# Editing an antibody Fv against a PbsX family transcriptional regulator

The target is a PbsX family transcriptional regulator from Bifidobacterium: MSIKSERVRKGLTQQQLADKVPSMTRGRIAAYETGAIDVGNMTLDMALRFLEAFGRKALARQVRAVLIESPEGSKENDAK

The starting Fv, numbered sequentially along each chain: VH: QVQLVQSGAEVKKPGASVKVSCKASGYTFTSYYINWMRQAPGQGLEWMGWIRPSSGSTTYADKFQGRVTFTLDTSISTAYMELSRLRSDDTAVYYCARHISEGFRIAYYWGQGTLVTVSS VL: DVVMTQSPLSLPVTLGQPASISCRSSQSFLDDDGEPAIHWYLQKPGQSPQLLIYLDSEQASGVPDRFSGSGSGTDFTLKISRVEAEDVGVYYCMQIENGRYTFGQGTKLEIK

Modelled complex:
Amino acid sequence: MSIKSERVRKGLTQQQLADKVPSMTRGRIAAYETGAIDVGNMTLDMALRFLEAFGRKALARQVRAVLIESPEGSKENDAK
Amino acid sequence: QVQLVQSGAEVKKPGASVKVSCKASGYTFTSYYINWMRQAPGQGLEWMGWIRPSSGSTTYADKFQGRVTFTLDTSISTAYMELSRLRSDDTAVYYCARHISEGFRIAYYWGQGTLVTVSS
Amino acid sequence: DVVMTQSPLSLPVTLGQPASISCRSSQSFLDDDGEPAIHWYLQKPGQSPQLLIYLDSEQASGVPDRFSGSGSGTDFTLKISRVEAEDVGVYYCMQIENGRYTFGQGTKLEIK
Repeated sequence: MSIKSERVRKGLTQQQLADKVPSMTRGRIAAYETGAIDVGNMTLDMALRFLEAFGRKALARQVRAVLIESPEGSKENDAK
Repeated sequence: QVQLVQSGAEVKKPGASVKVSCKASGYTFTSYYINWMRQAPGQGLEWMGWIRPSSGSTTYADKFQGRVTFTLDTSISTAYMELSRLRSDDTAVYYCARHISEGFRIAYYWGQGTLVTVSS
Repeated sequence: DVVMTQSPLSLPVTLGQPASISCRSSQSFLDDDGEPAIHWYLQKPGQSPQLLIYLDSEQASGVPDRFSGSGSGTDFTLKISRVEAEDVGVYYCMQIENGRYTFGQGTKLEIK
């Protein structure tokens, strides 16, 4: 699985995916997809934003609960 | 403080090989790829490939596959590019480069270049 | 094979006037539902290339604000709002795909 394969499976353009991820640009999406930016160096917060953009909100909440010890945002982020 | 210092100019005859060195300083050598480019006189930049110092894995541009070899000496933070069976159209300035940050693979720090002249 | 096409190849400019350089990738529409990001370099006379703009529009450290980049569909553009004497040199666009770099042929900027 990759950012590109999930984007294509969801029928999204690079710009449409960028619009779903806060502070993201088409150029940065393109960079993740082509290897100009290493996905493995993505911050945890950015990775969770991608999971949310792909509809994996329950998984993102579980990861926040385990790794980001009770931030107010995780409690308020229970909406689907 | 990141520096890439390359070996000096070389003059070679057709059919010979050349080995250009690129000594890195000011950063953790194994955390970043080294890209190699060249530029023939009066012409544009051409990518030759990269090497990953942490594993020694390489990728070569198709044009150079079979003629170019990238190697390392991590004990002295140095990368090497060897080009074999030289032709006159291999005359160029050869550059090594490190990318902008650990996760961003865009070349940013460049060596000063090494002129390799191939003439009979 | 990916080809990066720059326009113009030669760009004489009057000091203080704006300049614009275009870059197009041959791969940009057909095979994978997406465009690569475009990066821009300046090679001043006698120097190694220096990164100006990366990821279409992000300025590299120390690059003056008069340099800007943008991308849309087929065309990516580097703009210089007011050309200064130190801007002379050859400008290259570049893309990265599967870790492989492809450079454009270069645009030589000169002062008229």

All structures and binding changes described here are computational predictions, not laboratory observations.

## VH E to N at position 102

If VH E102 becomes N, predicted binding is comparable. The glutamate only grazes target N41, while the asparagine mutant makes a backbone hydrogen bond to it. That brings no clear gain, so the starting design remains the running best.

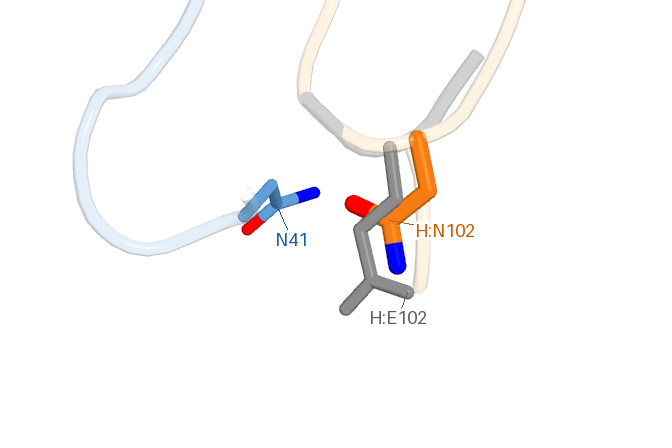
VH E to N at position 102 beside target N41, with the old side chain gray, the new one orange and the target blue. Throughout, dashed lines are the polar contacts of just the one model drawn; the description keeps to bonds found in a majority of the models.

## VH F to L at position 104, VL L to K at position 55

For this pair, the predicted verdict is strongly unfavorable. VH F104 and VL L55 both rest against target R28 and I37, and the mutant cannot be placed reliably. Shrinking one hydrophobic side chain and putting a positive charge near an arginine could each hurt, but their effects cannot be separated.

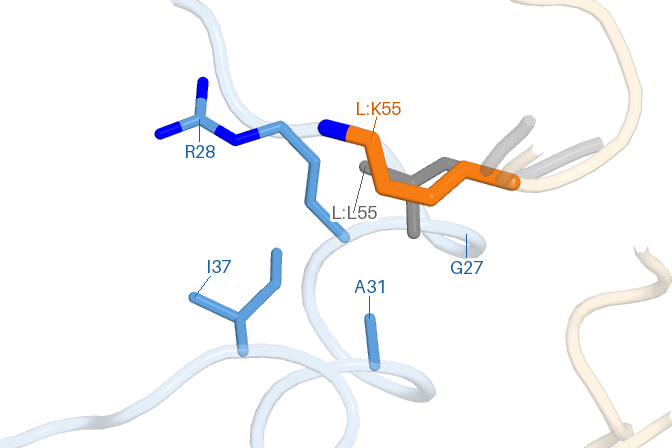
VL L to K at position 55, with target G27, R28, A31 and I37.

## VH G to D at position 103, VL D to F at position 56

According to the model, these edits sharply decrease binding. In the running best, VH G103 bonds backbone to backbone with target D38, and VL D56 forms a salt bridge with target R26. The mutant's contacts are uncertain. Repulsion from target D38, loss of the salt bridge, or both may be responsible.

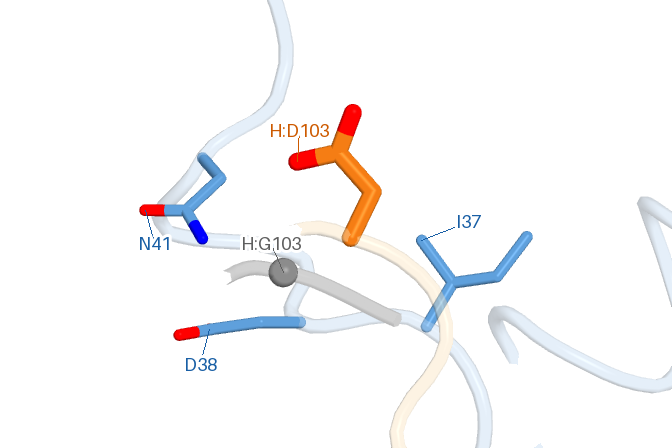
VH G to D at position 103, with target I37, D38 and N41.

## VL G to D at position 34

Given aspartate here, the model expects diminished binding. The glycine only brushes target R7 and Q14, and the mutant has no dependable bound structure. Nearby target E33 may disfavor another acid, though the contacts do not settle this.

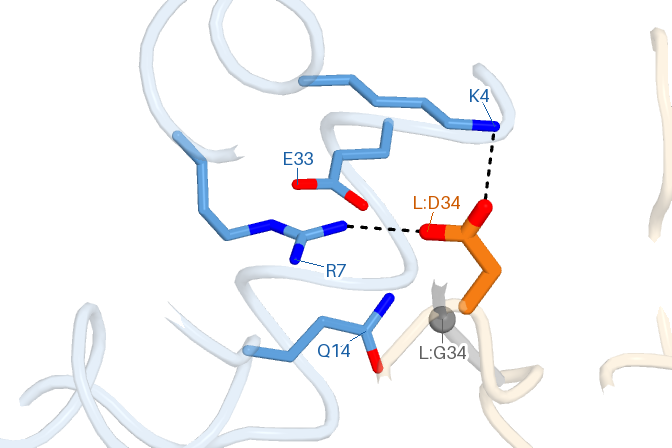
VL G to D at position 34, with target K4, R7, Q14 and E33.

## VL E to S at position 35

If VL E35 becomes S, binding is expected to be better. The backbone hydrogen bonds to target Q14 and R26 persist, and the serine's hydroxyl adds its own bond to R26.

A short polar side chain may let the loop settle more snugly: VL P36 now meets target T34, and VL D56 bonds to the backbone of target G27, although VL D33 loses its backbone bond to target R7. This mutant becomes the running best.

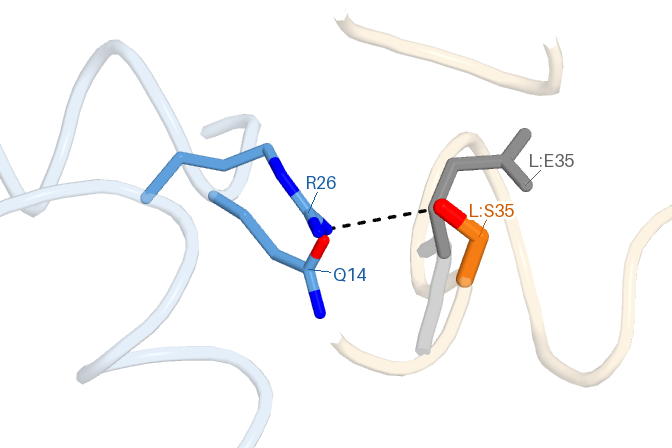
VL E to S at position 35, with target Q14 and R26.

## VH R to P at position 105

For proline here, the computed verdict is strongly unfavorable. VH R105 lies against target A36, pairs with its backbone and forms a salt bridge with target D38. Proline has neither the charge nor a backbone NH, which may be why no convincing complex emerges.

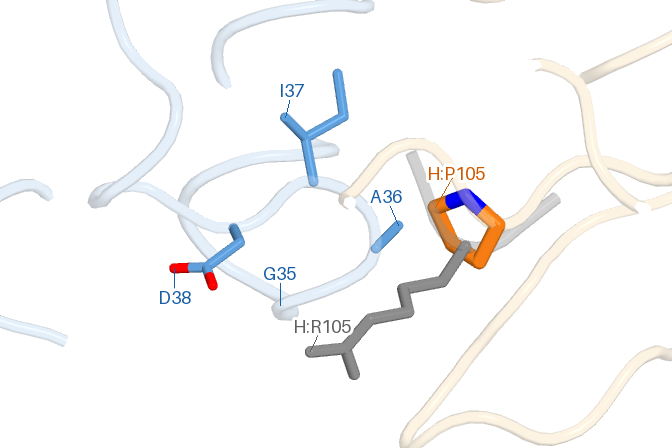
VH R to P at position 105, with target G35, A36, I37 and D38.

## VH F to N at position 104, VH R to P at position 105

According to the model, this pair greatly decreases binding, again without a reliable placement. It removes the arginine that holds target A36 and D38, along with the ring that covers target R28 and I37. The proline is already very damaging alone, so the asparagine's share is unknown.

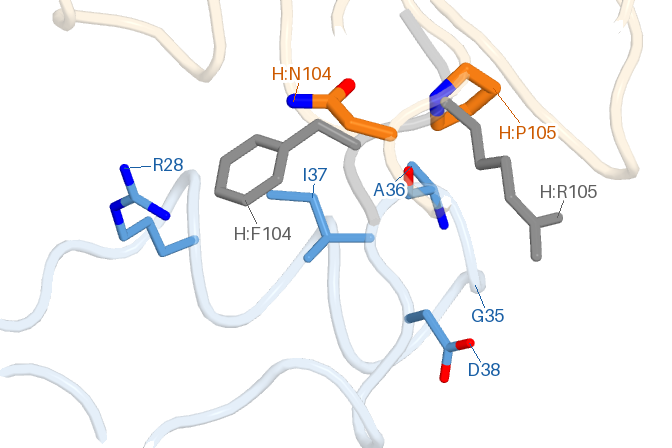
VH F to N at position 104 and R to P at position 105, with target R28 and G35 through D38.

## VH S to D at position 57, VL D to Q at position 33

Given both edits, the model expects improved binding. VH position 57 has no lasting contact with the target before or after. In the running best, VL D33 forms a salt bridge with target R7, which the glutamine mutant replaces with a backbone hydrogen bond. This trade does not obviously explain the gain, and neither edit can be credited alone. Both are carried into the new running best.

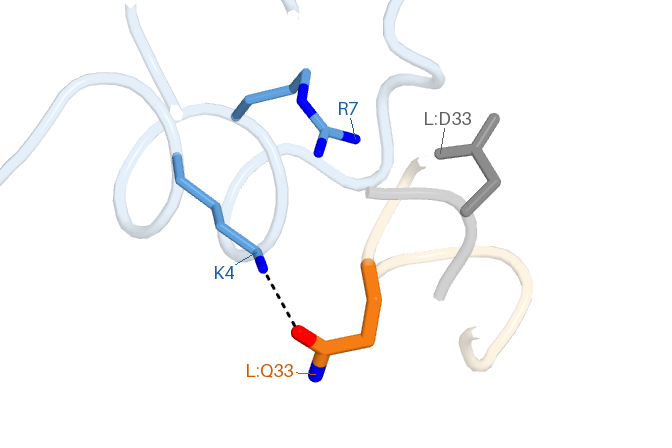
VL D to Q at position 33 near target K4 and R7, with the old binder laid onto the new pose.

## VL S to N at position 35, VL E to Y at position 97

If these edits are made, predicted binding is poorer. VL Y97 leans on target T34, which the glutamate hardly reaches. VL N35 keeps the backbone bonds to target Q14 and R26 but lacks serine's side-chain bond to R26. That loss is a plausible cause, though the tyrosine could also contribute.

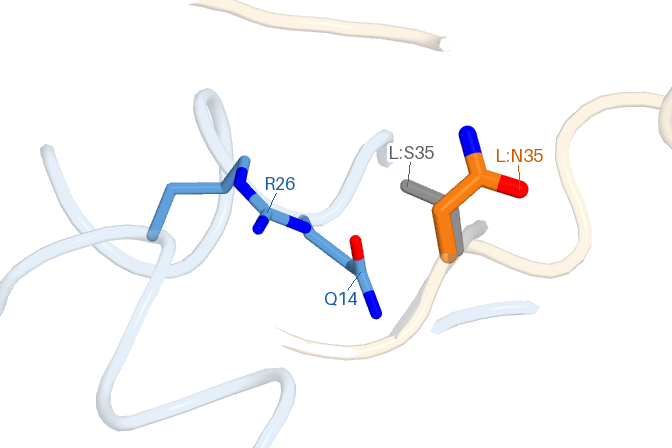
VL S to N at position 35, with target Q14 and R26.

## VL D to T at position 56

For threonine here, the predicted verdict is strongly unfavorable. It cannot replace the aspartate's salt bridge with target R26, and the model no longer settles on a bound arrangement. This single edit suggests that polarity is not enough and the negative charge matters.

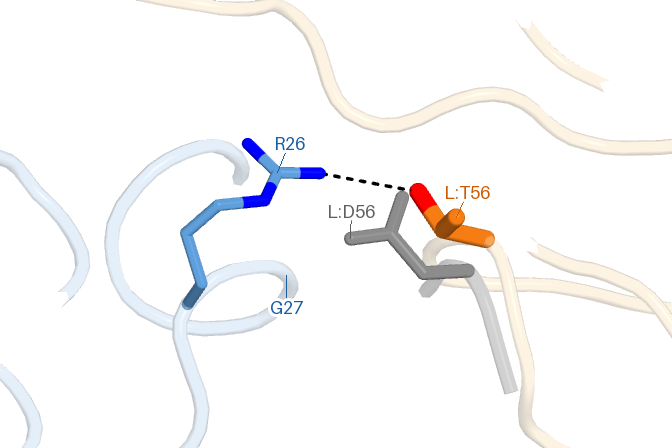
VL D to T at position 56, with target R26 and G27.

## VL S to D at position 35, VL E to K at position 58

According to the model, these edits decrease binding severely, leaving the new contacts unresolved. The serine hydroxyl that bonds to target R26 is gone, and lysine replaces the glutamate that forms a salt bridge with target R28. Charge reversal beside an arginine is a natural suspect, but it is not tested alone.

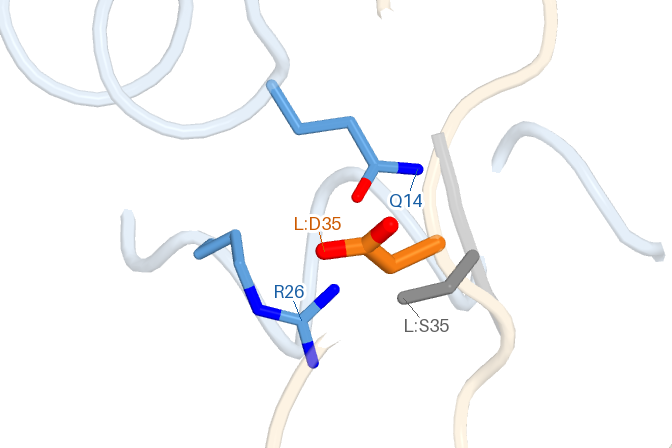
VL S to D at position 35, with target Q14 and R26.

## VL D to A at position 32

Given alanine here, the model expects essentially unaltered binding. VL position 32 bonds to target R7 through its backbone with either residue, so the acidic side chain appears dispensable. The running best keeps VL D32.

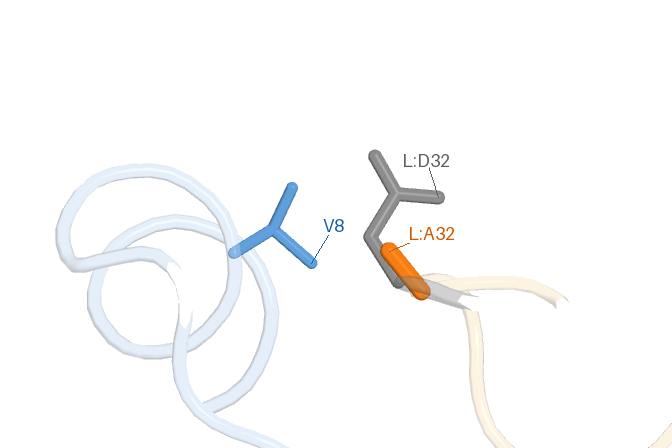
VL D to A at position 32, with target V8.

## VL Q to W at position 33

If VL Q33 becomes W, binding is expected to be comparable. Tryptophan keeps the backbone bond to target R7 and spreads across target G11, L12 and T13. Meanwhile, the VL D32 backbone switches from target R7 to Q14, and VL S35 loses its side-chain bond to target R26. Gains and losses may cancel, and the glutamine stays.

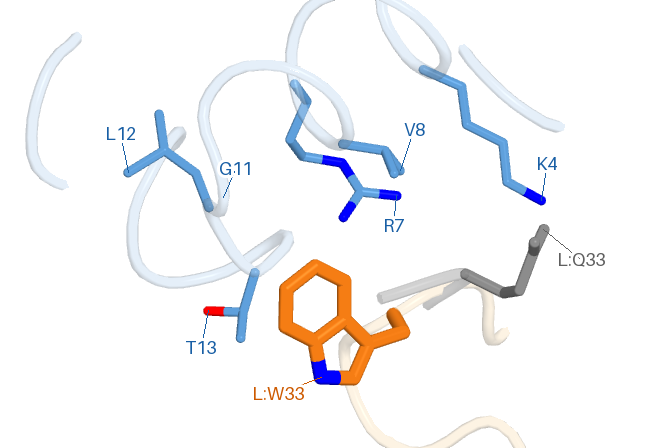
VL Q to W at position 33, with target K4, R7, V8 and G11 through T13.

## VL D to L at position 56

For leucine here, the computed verdict is strongly unfavorable. The salt bridge gives way to faint contact with target R26 and G27. VL F76 also loses its packing against target R26, as does VL P36 against target T34.

New contacts, from the VL G71 backbone to target R26 and from VH R105 to target D38, do not compensate. Like the threonine mutant, this points to a need for the aspartate's charge.

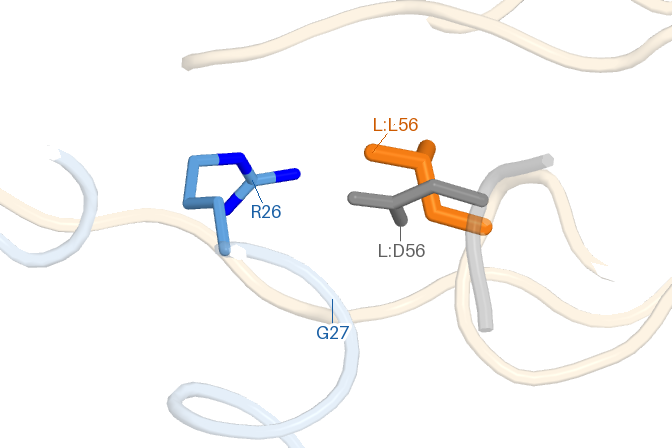
VL D to L at position 56, with target R26 and G27.

## VL G to L at position 34

According to the model, this edit leaves binding about the same. Where glycine skims target R7 and Q14, leucine reaches target K4, but VL D32 loses its bond to target R7 and VL P36 its packing against target T34. There seems to be room here, so the earlier aspartate's problem is probably not size. The glycine stays.

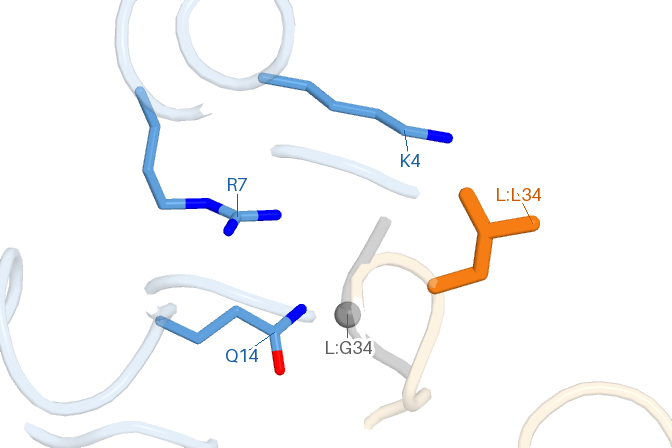
VL G to L at position 34, with target K4, R7 and Q14.

## VL P to I at position 36

Given isoleucine here, the model expects diminished binding. Its backbone still bonds to target R26, but proline's contact with target T34 disappears. The losses spread to backbone bonds from VL D32 to target R7 and from VL S35 to target R26, and to VL F76's packing against that same arginine. The rigid proline ring may hold the loop in shape.

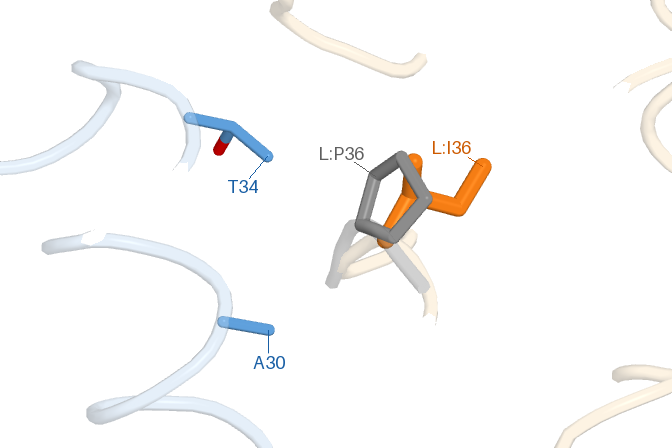
VL P to I at position 36, with target A30 and T34.

## VL I to Y at position 96

If VL I96 becomes Y, predicted binding is better. Tyrosine preserves the backbone bond to target T34 and covers target G35 as well as A36. A flat ring plausibly suits the backbone that glycine leaves exposed.

VL L55 and E97 also gain packing against target G27 and T34, respectively, while VH F104 loses it against target R28. This mutant becomes the running best.

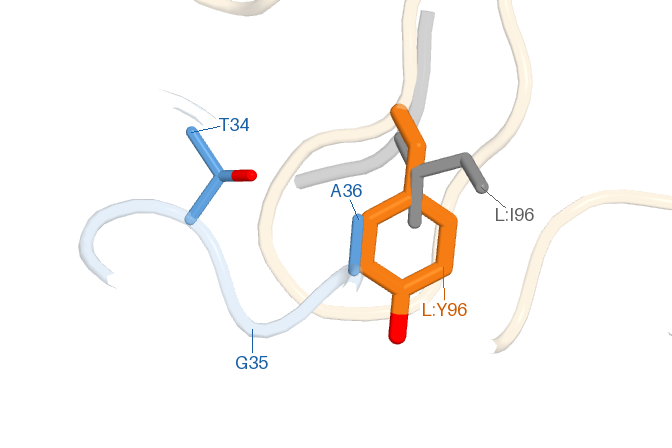
VL I to Y at position 96, with target T34, G35 and A36.

## VL P to T at position 36

For threonine here, the predicted verdict is strongly unfavorable. The backbone bond to target R26 survives, but packing against target T34 is lost, along with the bond from VL D56 to the target G27 backbone. As with isoleucine, the likely cause is losing proline's shape and rigidity.

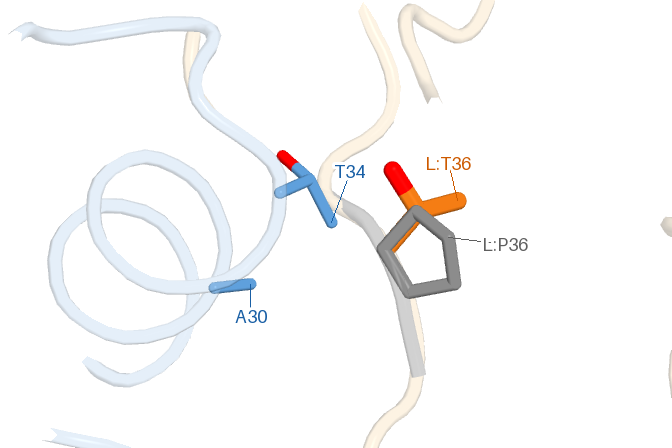
VL P to T at position 36, with target A30 and T34.

## The final design

The overall best design: VH: QVQLVQSGAEVKKPGASVKVSCKASGYTFTSYYINWMRQAPGQGLEWMGWIRPSSGDTTYADKFQGRVTFTLDTSISTAYMELSRLRSDDTAVYYCARHISEGFRIAYYWGQGTLVTVSS VL: DVVMTQSPLSLPVTLGQPASISCRSSQSFLDDQGSPAIHWYLQKPGQSPQLLIYLDSEQASGVPDRFSGSGSGTDFTLKISRVEAEDVGVYYCMQYENGRYTFGQGTKLEIK

It carries VH S to D at position 57 and, in VL, D to Q at position 33, E to S at position 35 and I to Y at position 96. It is predicted to bind far better than the start, with moderate confidence in the interface.

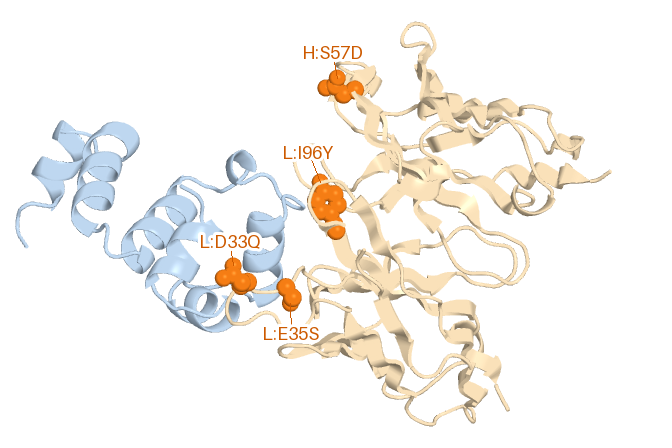
The final complex, with the target pale blue, the binder pale orange and side chains that differ from the start as orange spheres.

## What this target wants

The predictions favor complementary charges. The clearest case is VL D56 opposite target R26. VH R105 opposite target D38 and VL E58 opposite target R28 also look worth keeping, although the former is only tested against proline and the latter only in a double mutant.

They also favor a close fit: a small hydroxyl at VL position 35 for target R26, proline at VL position 36 against target T34, and tyrosine at VL position 96 over target G35 and A36. Hydrophobic VH F104 and VL L55 cover target I37, though their separate importance is untested.

VL positions 32 to 34 are more forgiving, but extra bulk at 33 or 34 brings no predicted gain. The edits to avoid are neutralizing VL D56, replacing VL P36, putting proline at VH position 105 or aspartate at VL position 34, and probably placing lysine near target R28.